Binder design against a bacterial flavodoxin-like protein

The binder covers a surface made mostly of loops: one rich in serine and threonine, others bearing tryptophans, and a glycine-rich stretch with much exposed backbone. The target is a bacterial flavodoxin-like domain-containing protein, and the binder is a 68-residue minibinder.

Target sequence: MKKLILSLLIGAFVMTGLSANPSTGSGTVVFVYFSATGTTERMAKNAATAMGADIFEIEPVHKYTSADLNWHDKKSLSSIECNDPKSRPAIANKIDISGYDTVILCYPIWWAYAPKIMYTFVESQKWEGKKIVTLCTSGGGGLGRSGTDLAKYAKGAKLLGGKDFTRGKADEIKKYIEGLLK

Starting binder: ELEAFEPYDEDSLFSLPQLRGNPDMDIELVKERARILAENIEVDDDEEGRRRAEAVLAAMRAYIAARQ

Every structure here is a computed model, and every binding outcome is a prediction from such models, not a measurement. Each mutant is built on the incumbent, the best binder so far, and displaces it only if predicted binding improves. Residues named in the questions belong to the binder.

1. Q: What happens with valine in place of Pro7 and histidine in place of Arg33? A: Predicted binding is essentially unchanged, and the starting design remains the incumbent. In its loop, Val7 keeps proline's contact with the target's Arg167 and adds Thr166. In the second helix, His33 rests against the target's Trp111, as arginine does.

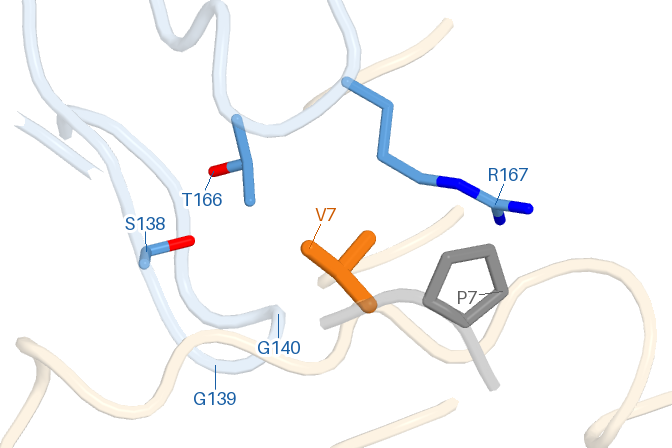
Valine in place of Pro7 near the target's Thr166 and Arg167, with the old binder laid onto the new pose, the old side chain gray, the new one orange and target residues blue. Each close-up shows one of several predicted models, with close polar atoms joined by dashes; the text goes by what most predictions agree on, which may be fewer bonds.

2. Q: What about valine in place of Ser12 and glutamine in place of Arg33? A: The pair is expected to hurt, and the mutant cannot be placed reliably on the target. In the incumbent's loop, Ser12 hydrogen-bonds to the target backbone at Thr137 and Gly139, which valine's side chain cannot do. Glutamine may also cover the target's Trp111 less well.

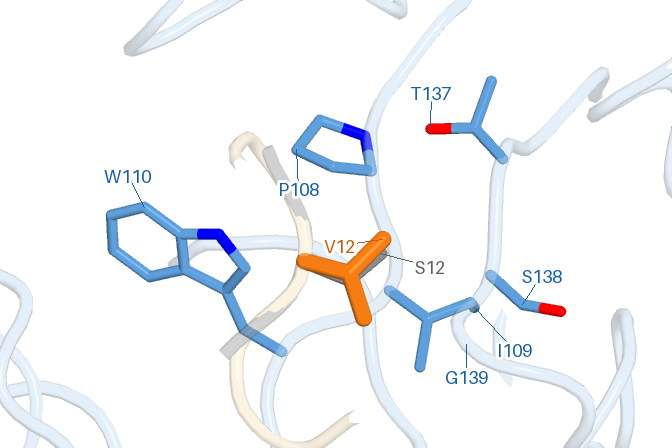
Valine in place of Ser12, with the target's Thr137, Ser138 and Gly139.

3. Q: How does the binder fare with leucine in place of Phe14 and aspartate in place of Val43? A: Predicted binding is weaker, with no trustworthy pose. Phe14 lies against the target's Trp71, and Val43, in the second helix, against its Gly144 and Arg145. Losing an aromatic ring or putting charge at a nonpolar contact could be responsible.

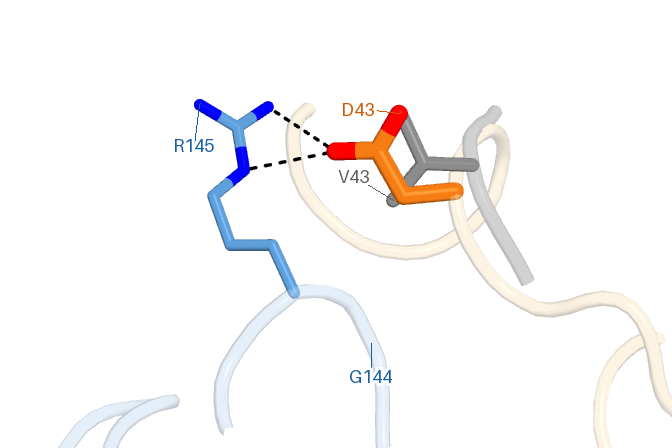
Aspartate in place of Val43, with the target's Gly144 and Arg145.

4. Q: What follows from threonine in place of Asp44 and leucine in place of Asp46? A: This mutant is expected to be a much weaker binder, and its position is uncertain. In the loop after the second helix, Asp44 hydrogen-bonds to the target's Gly144 backbone and Asp46 touches its Lys163. Removing both acids near the target's lysine and arginine plausibly costs electrostatic attraction.

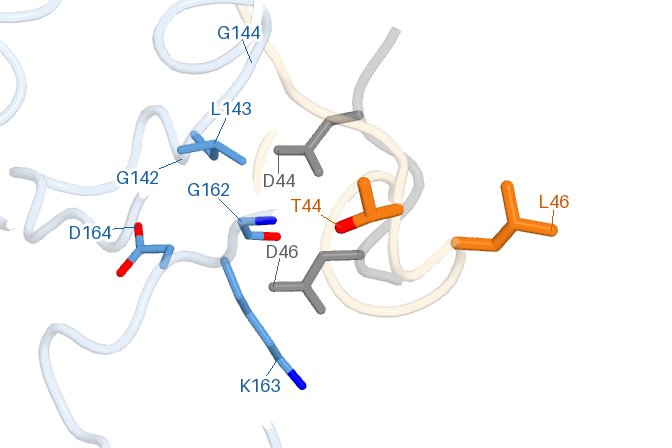
Threonine in place of Asp44 and leucine in place of Asp46, laid onto the earlier pose near the target's Gly144 and Lys163.

5. Q: What do asparagine in place of Asp11 and phenylalanine in place of Ser15 do? A: They are expected to hurt, and no dependable pose emerges. Asp11 nestles into a target loop, hydrogen-bonding to the side chains of Ser35, Thr37 and Thr40 and to the backbone from Ala36 through Thr40. Such a cradle of donors probably prefers a carboxylate to a neutral amide. Ser15 only grazes the target's Trp71, but a bulky ring there could also interfere.

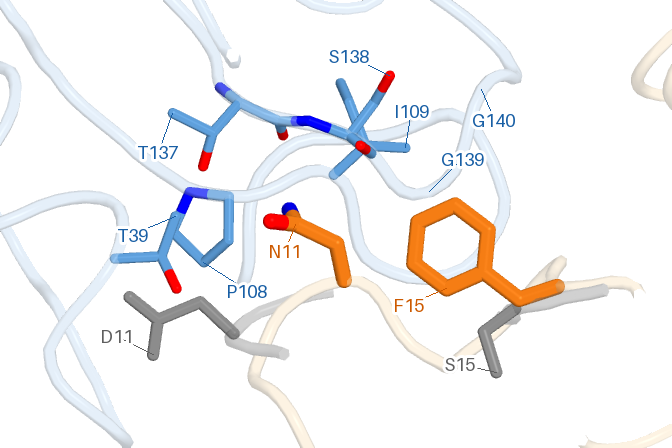
Asparagine in place of Asp11 and phenylalanine in place of Ser15, laid onto the earlier pose near the target's Thr39, Pro108 and Ser138.

6. Q: What is the effect of threonine in place of Asp9 and glutamate in place of Arg33? A: Predicted binding is far weaker, and the complex is not modelled convincingly. From its loop, Asp9 hydrogen-bonds to the target's Thr137 and Ser138 backbone, bonds that threonine may be unable to reproduce. Glutamate also reverses the charge beside the target's Trp111, so the blame cannot be divided.

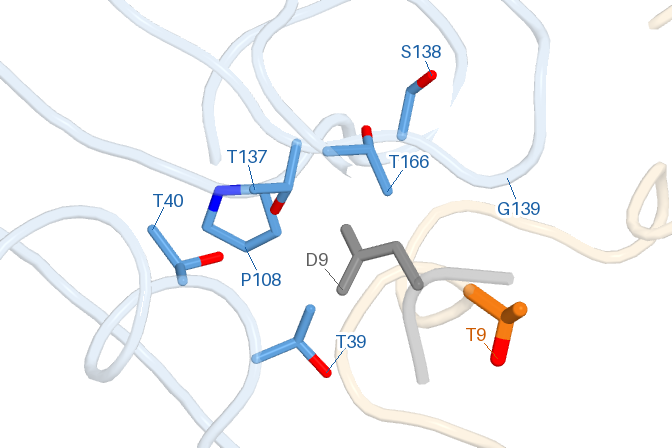
Threonine in place of Asp9, laid onto the earlier pose near the target's Thr39, Thr137 and Ser138.

7. Q: What comes of glutamate in place of Leu29 and alanine in place of Glu39, both in the second helix? A: A weaker binder is expected, with an unresolved pose. Leu29 leans on the target's His72, where a charged side chain may fit poorly. Glu39 merely brushes the target's Arg145, though alanine would forfeit any longer-range attraction to it.

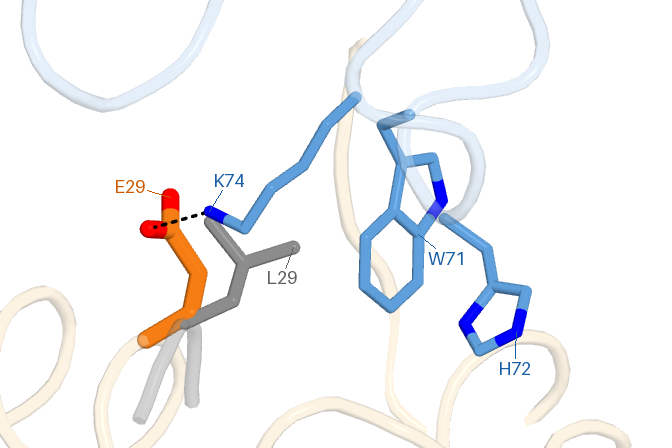
Glutamate in place of Leu29, with the target's Trp71, His72 and Lys74.

8. Q: What happens with histidine in place of Arg33 and proline in place of Asp45? A: The pair is expected to help, and this mutant becomes the incumbent. His33 keeps the contact with the target's Trp111. Asp45 has no stable partner, whereas Pro45 meets the target's Leu143 and may stiffen the binder's loop. The binder's Asp44 now touches Leu143 and bonds to its backbone, while Leu29 reaches Trp111. Mutant 1 also carries His33 without a gain, which points to proline but does not isolate it.

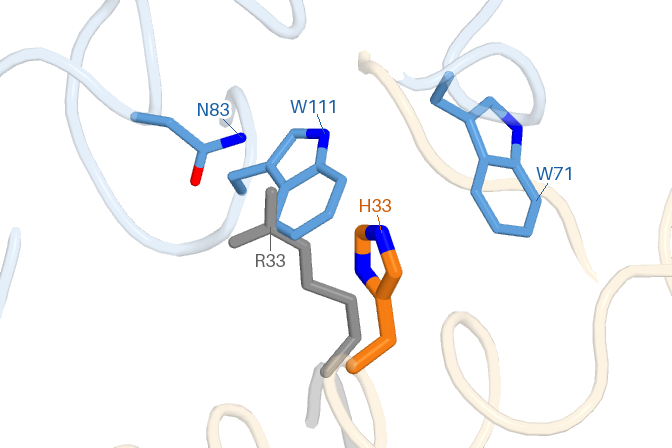
Histidine in place of Arg33, with the target's Trp71, Asn83 and Trp111.

9. Q: How about leucine in place of Ile36 and glutamine in place of Gly49? A: Predicted binding is stronger, and both replacements are carried forward. In the second helix, residue 36 shifts its contact from the target's Ala112 to Trp111. In the third, Gly49 hardly reaches the target, while glutamine hydrogen-bonds to its Gly140 backbone and touches Gly142 and Asp164. The binder's Glu39 backbone also bonds to Arg145. These gains apparently outweigh contacts lost with the target's Leu143 and Lys163.

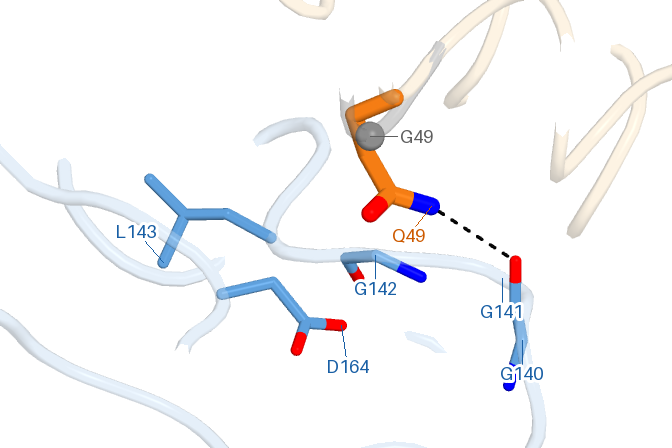
Glutamine in place of Gly49, with the target's Gly140, Gly142 and Asp164.

10. Q: What results from isoleucine in place of both Asp11 and Met25? A: The mutant is expected to be a weaker binder, and its pose shifts. Ile11 abandons aspartate's hydrogen-bond network and lies against the target's Leu69 and Trp110. The binder's Asp9 and Glu10 also lose hydrogen bonds, and a new salt bridge from its Glu3 to the target's Arg167 does not appear to compensate. Ile25 retains methionine's contacts with the target's Trp71 and His72, so position 11 is the likelier cause.

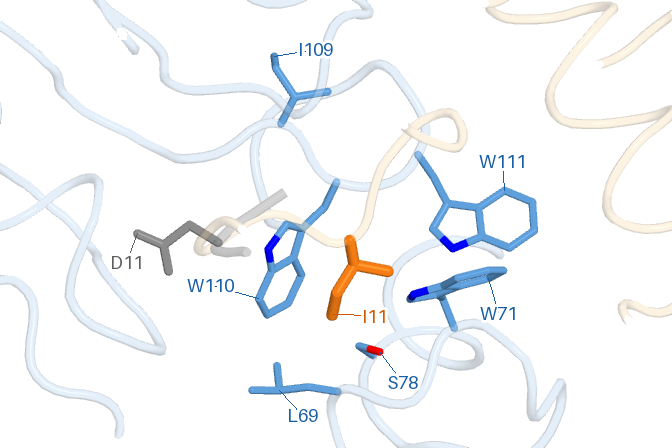
Isoleucine in place of Asp11 near the target's Leu69 and Trp110, with the old binder laid onto the new pose.

11. Q: What do isoleucine in place of Leu29 and glutamate in place of Asp44 bring? A: They are expected to help, giving a new incumbent. Ile29 keeps leucine's contacts with the target's His72, Lys74 and Trp111 and adds Trp71. Glu44 preserves the negative charge and, with its longer reach, bonds to the target backbone at Leu143 as well as Gly144. The binder's Asn40 gains a bond to the Arg145 backbone. Either replacement could account for the improvement.

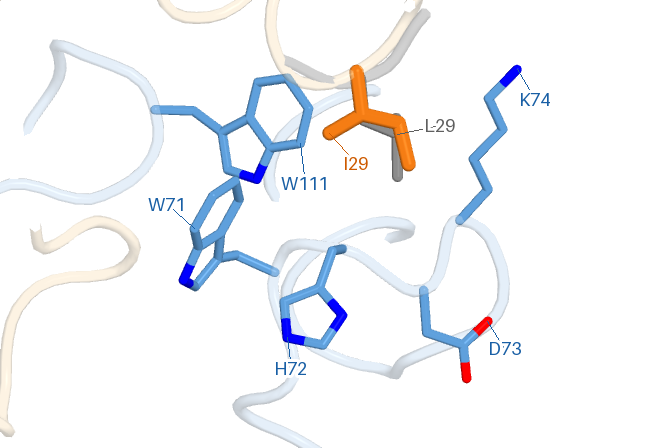
Isoleucine in place of Leu29, with the target's Trp71, His72, Lys74 and Trp111.

12. Q: What happens with proline in place of Glu10 and aspartate in place of Gln18? A: This mutant is expected to be a stronger binder and takes over as incumbent. Pro10 keeps the backbone hydrogen bond to the target's Thr37, and Asp18, in the first helix, bonds to its Trp71 as glutamine does. The binder's Ser12 even loses its bond to Gly139. The contacts do not explain the gain, although proline may help preshape the loop.

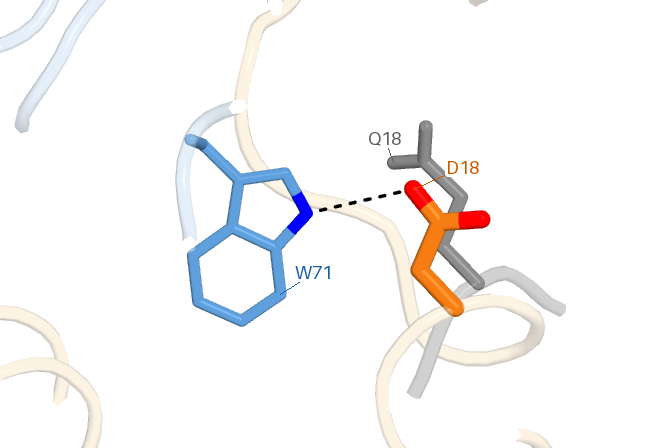
Aspartate in place of Gln18, with the target's Trp71.

13. Q: What about valine in place of Ile41 and threonine in place of Val56? A: Predicted binding stays about level, so neither is kept. Residue 41, in the second helix, has no lasting target contact in either form. Thr56, in the third, still touches the target's Gly140 and adds a hydrogen bond to its backbone, perhaps only substituting for one to water.

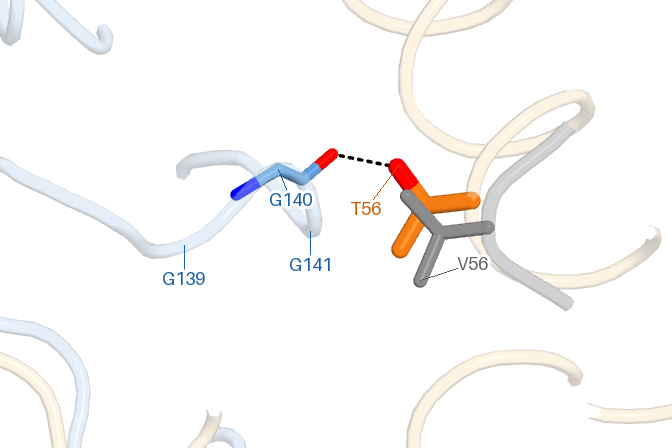
Threonine in place of Val56, with the target's Gly139, Gly140 and Gly141.

14. Q: How does the binder do with phenylalanine in place of Asp18 and isoleucine in place of Glu44? A: These replacements are expected to hurt. Phe18 touches the target's Trp71 and His72 but gives up the hydrogen bond to Trp71. Ile44 loses glutamate's bonds to the target backbone and only skims Gly141 and Gly144. The binder's Leu36 and Asn40 also let go of the target's Ala112. Nonpolar bulk seems a poor exchange for these polar contacts.

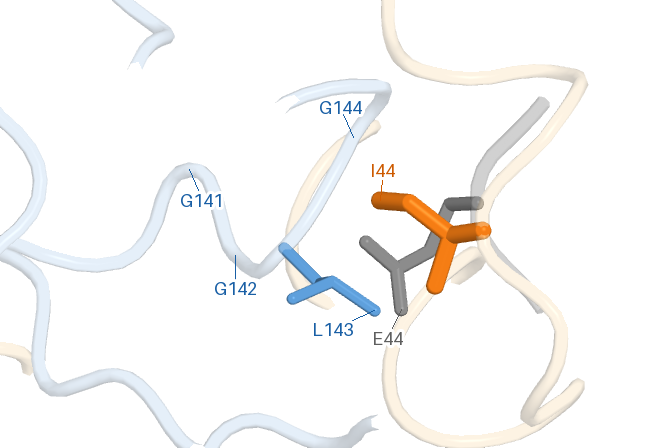
Isoleucine in place of Glu44, with the target's Gly141, Leu143 and Gly144.

15. Q: What follows from tyrosine in place of Phe5 and tryptophan in place of Leu13? A: Predicted binding is weaker. Phe5 only brushes the target's Arg167, and tyrosine finds no consistent partner. From its loop, Leu13 fits among the target's Leu69, Trp71, Ser78 and Trp110. Tryptophan gains Trp111 but loses Leu69, Ser78 and the backbone hydrogen bond to Trp71, suggesting that it is too large to sit as leucine does.

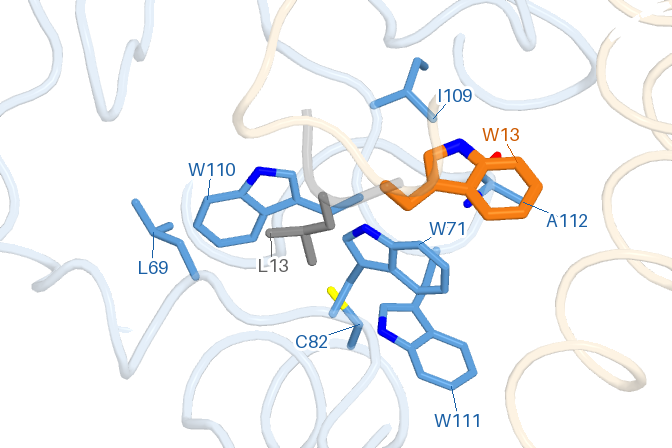
Tryptophan in place of Leu13, with the target's Leu69, Trp71, Trp110 and Trp111.

16. Q: What is the effect of isoleucine in place of Asp9 and valine in place of Leu19? A: A much weaker binder is expected. Ile9 just grazes the target's Thr39, surrendering aspartate's hydrogen bonds to Thr39, Thr137 and the Ser138 backbone. The binder's Pro10 also loses its bond to Thr37. Val19, in the first helix, sits more firmly against the target's Trp71, so the loss of Asp9 is the likelier cause, consistent with mutant 6.

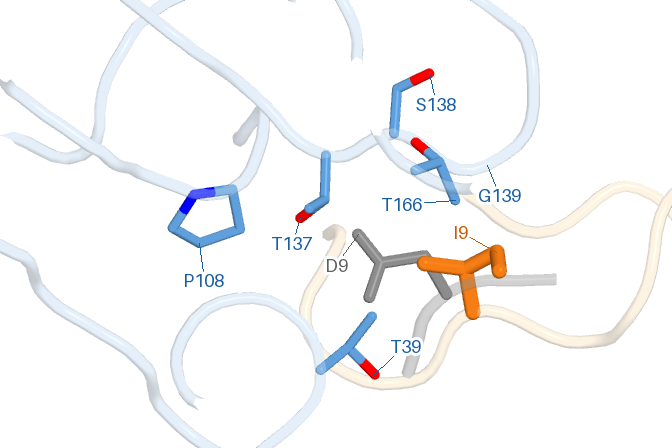
Isoleucine in place of Asp9, with the target's Thr39, Thr137 and Ser138.

The best design overall is mutant 12, which carries Pro10, Asp18, Ile29, His33, Leu36, Glu44, Pro45 and Gln49. Its predicted binding is far stronger than the starting design's, and its interface is modelled with confidence.

Final binder: ELEAFEPYDPDSLFSLPDLRGNPDMDIEIVKEHARLLAENIEVEPDEEQRRRAEAVLAAMRAYIAARQ

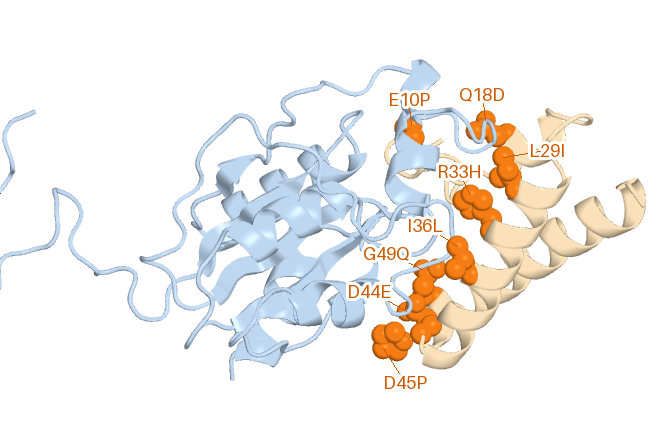
The final complex, with the target pale blue, the binder pale orange and side chains that differ from the start as orange spheres.

What this target wants is inferred from paired replacements, so individual preferences remain tentative. The predictions favor a binder loop with aspartates at 9 and 11, bonding to the target's Thr137 region and its Ser35 to Thr40 loop, followed by serine at 12, leucine at 13 and an aromatic ring at 14. Around the target's Trp71 and Trp111, they favor a hydrogen-bond acceptor at binder position 18, branched nonpolar side chains at 29 and 36, and histidine or arginine at 33. Along the glycine-rich stretch, they favor polar side chains that reach the exposed backbone, as the binder's Asn40, Glu44 and Gln49 do, with valine at 43 and an acid at 46. Prolines at 10 and 45 accompany predicted gains. The changes to avoid are removing the acids at 9, 11 or 44, enlarging Leu13 to tryptophan, and putting negative charge at 29, 33 or 43.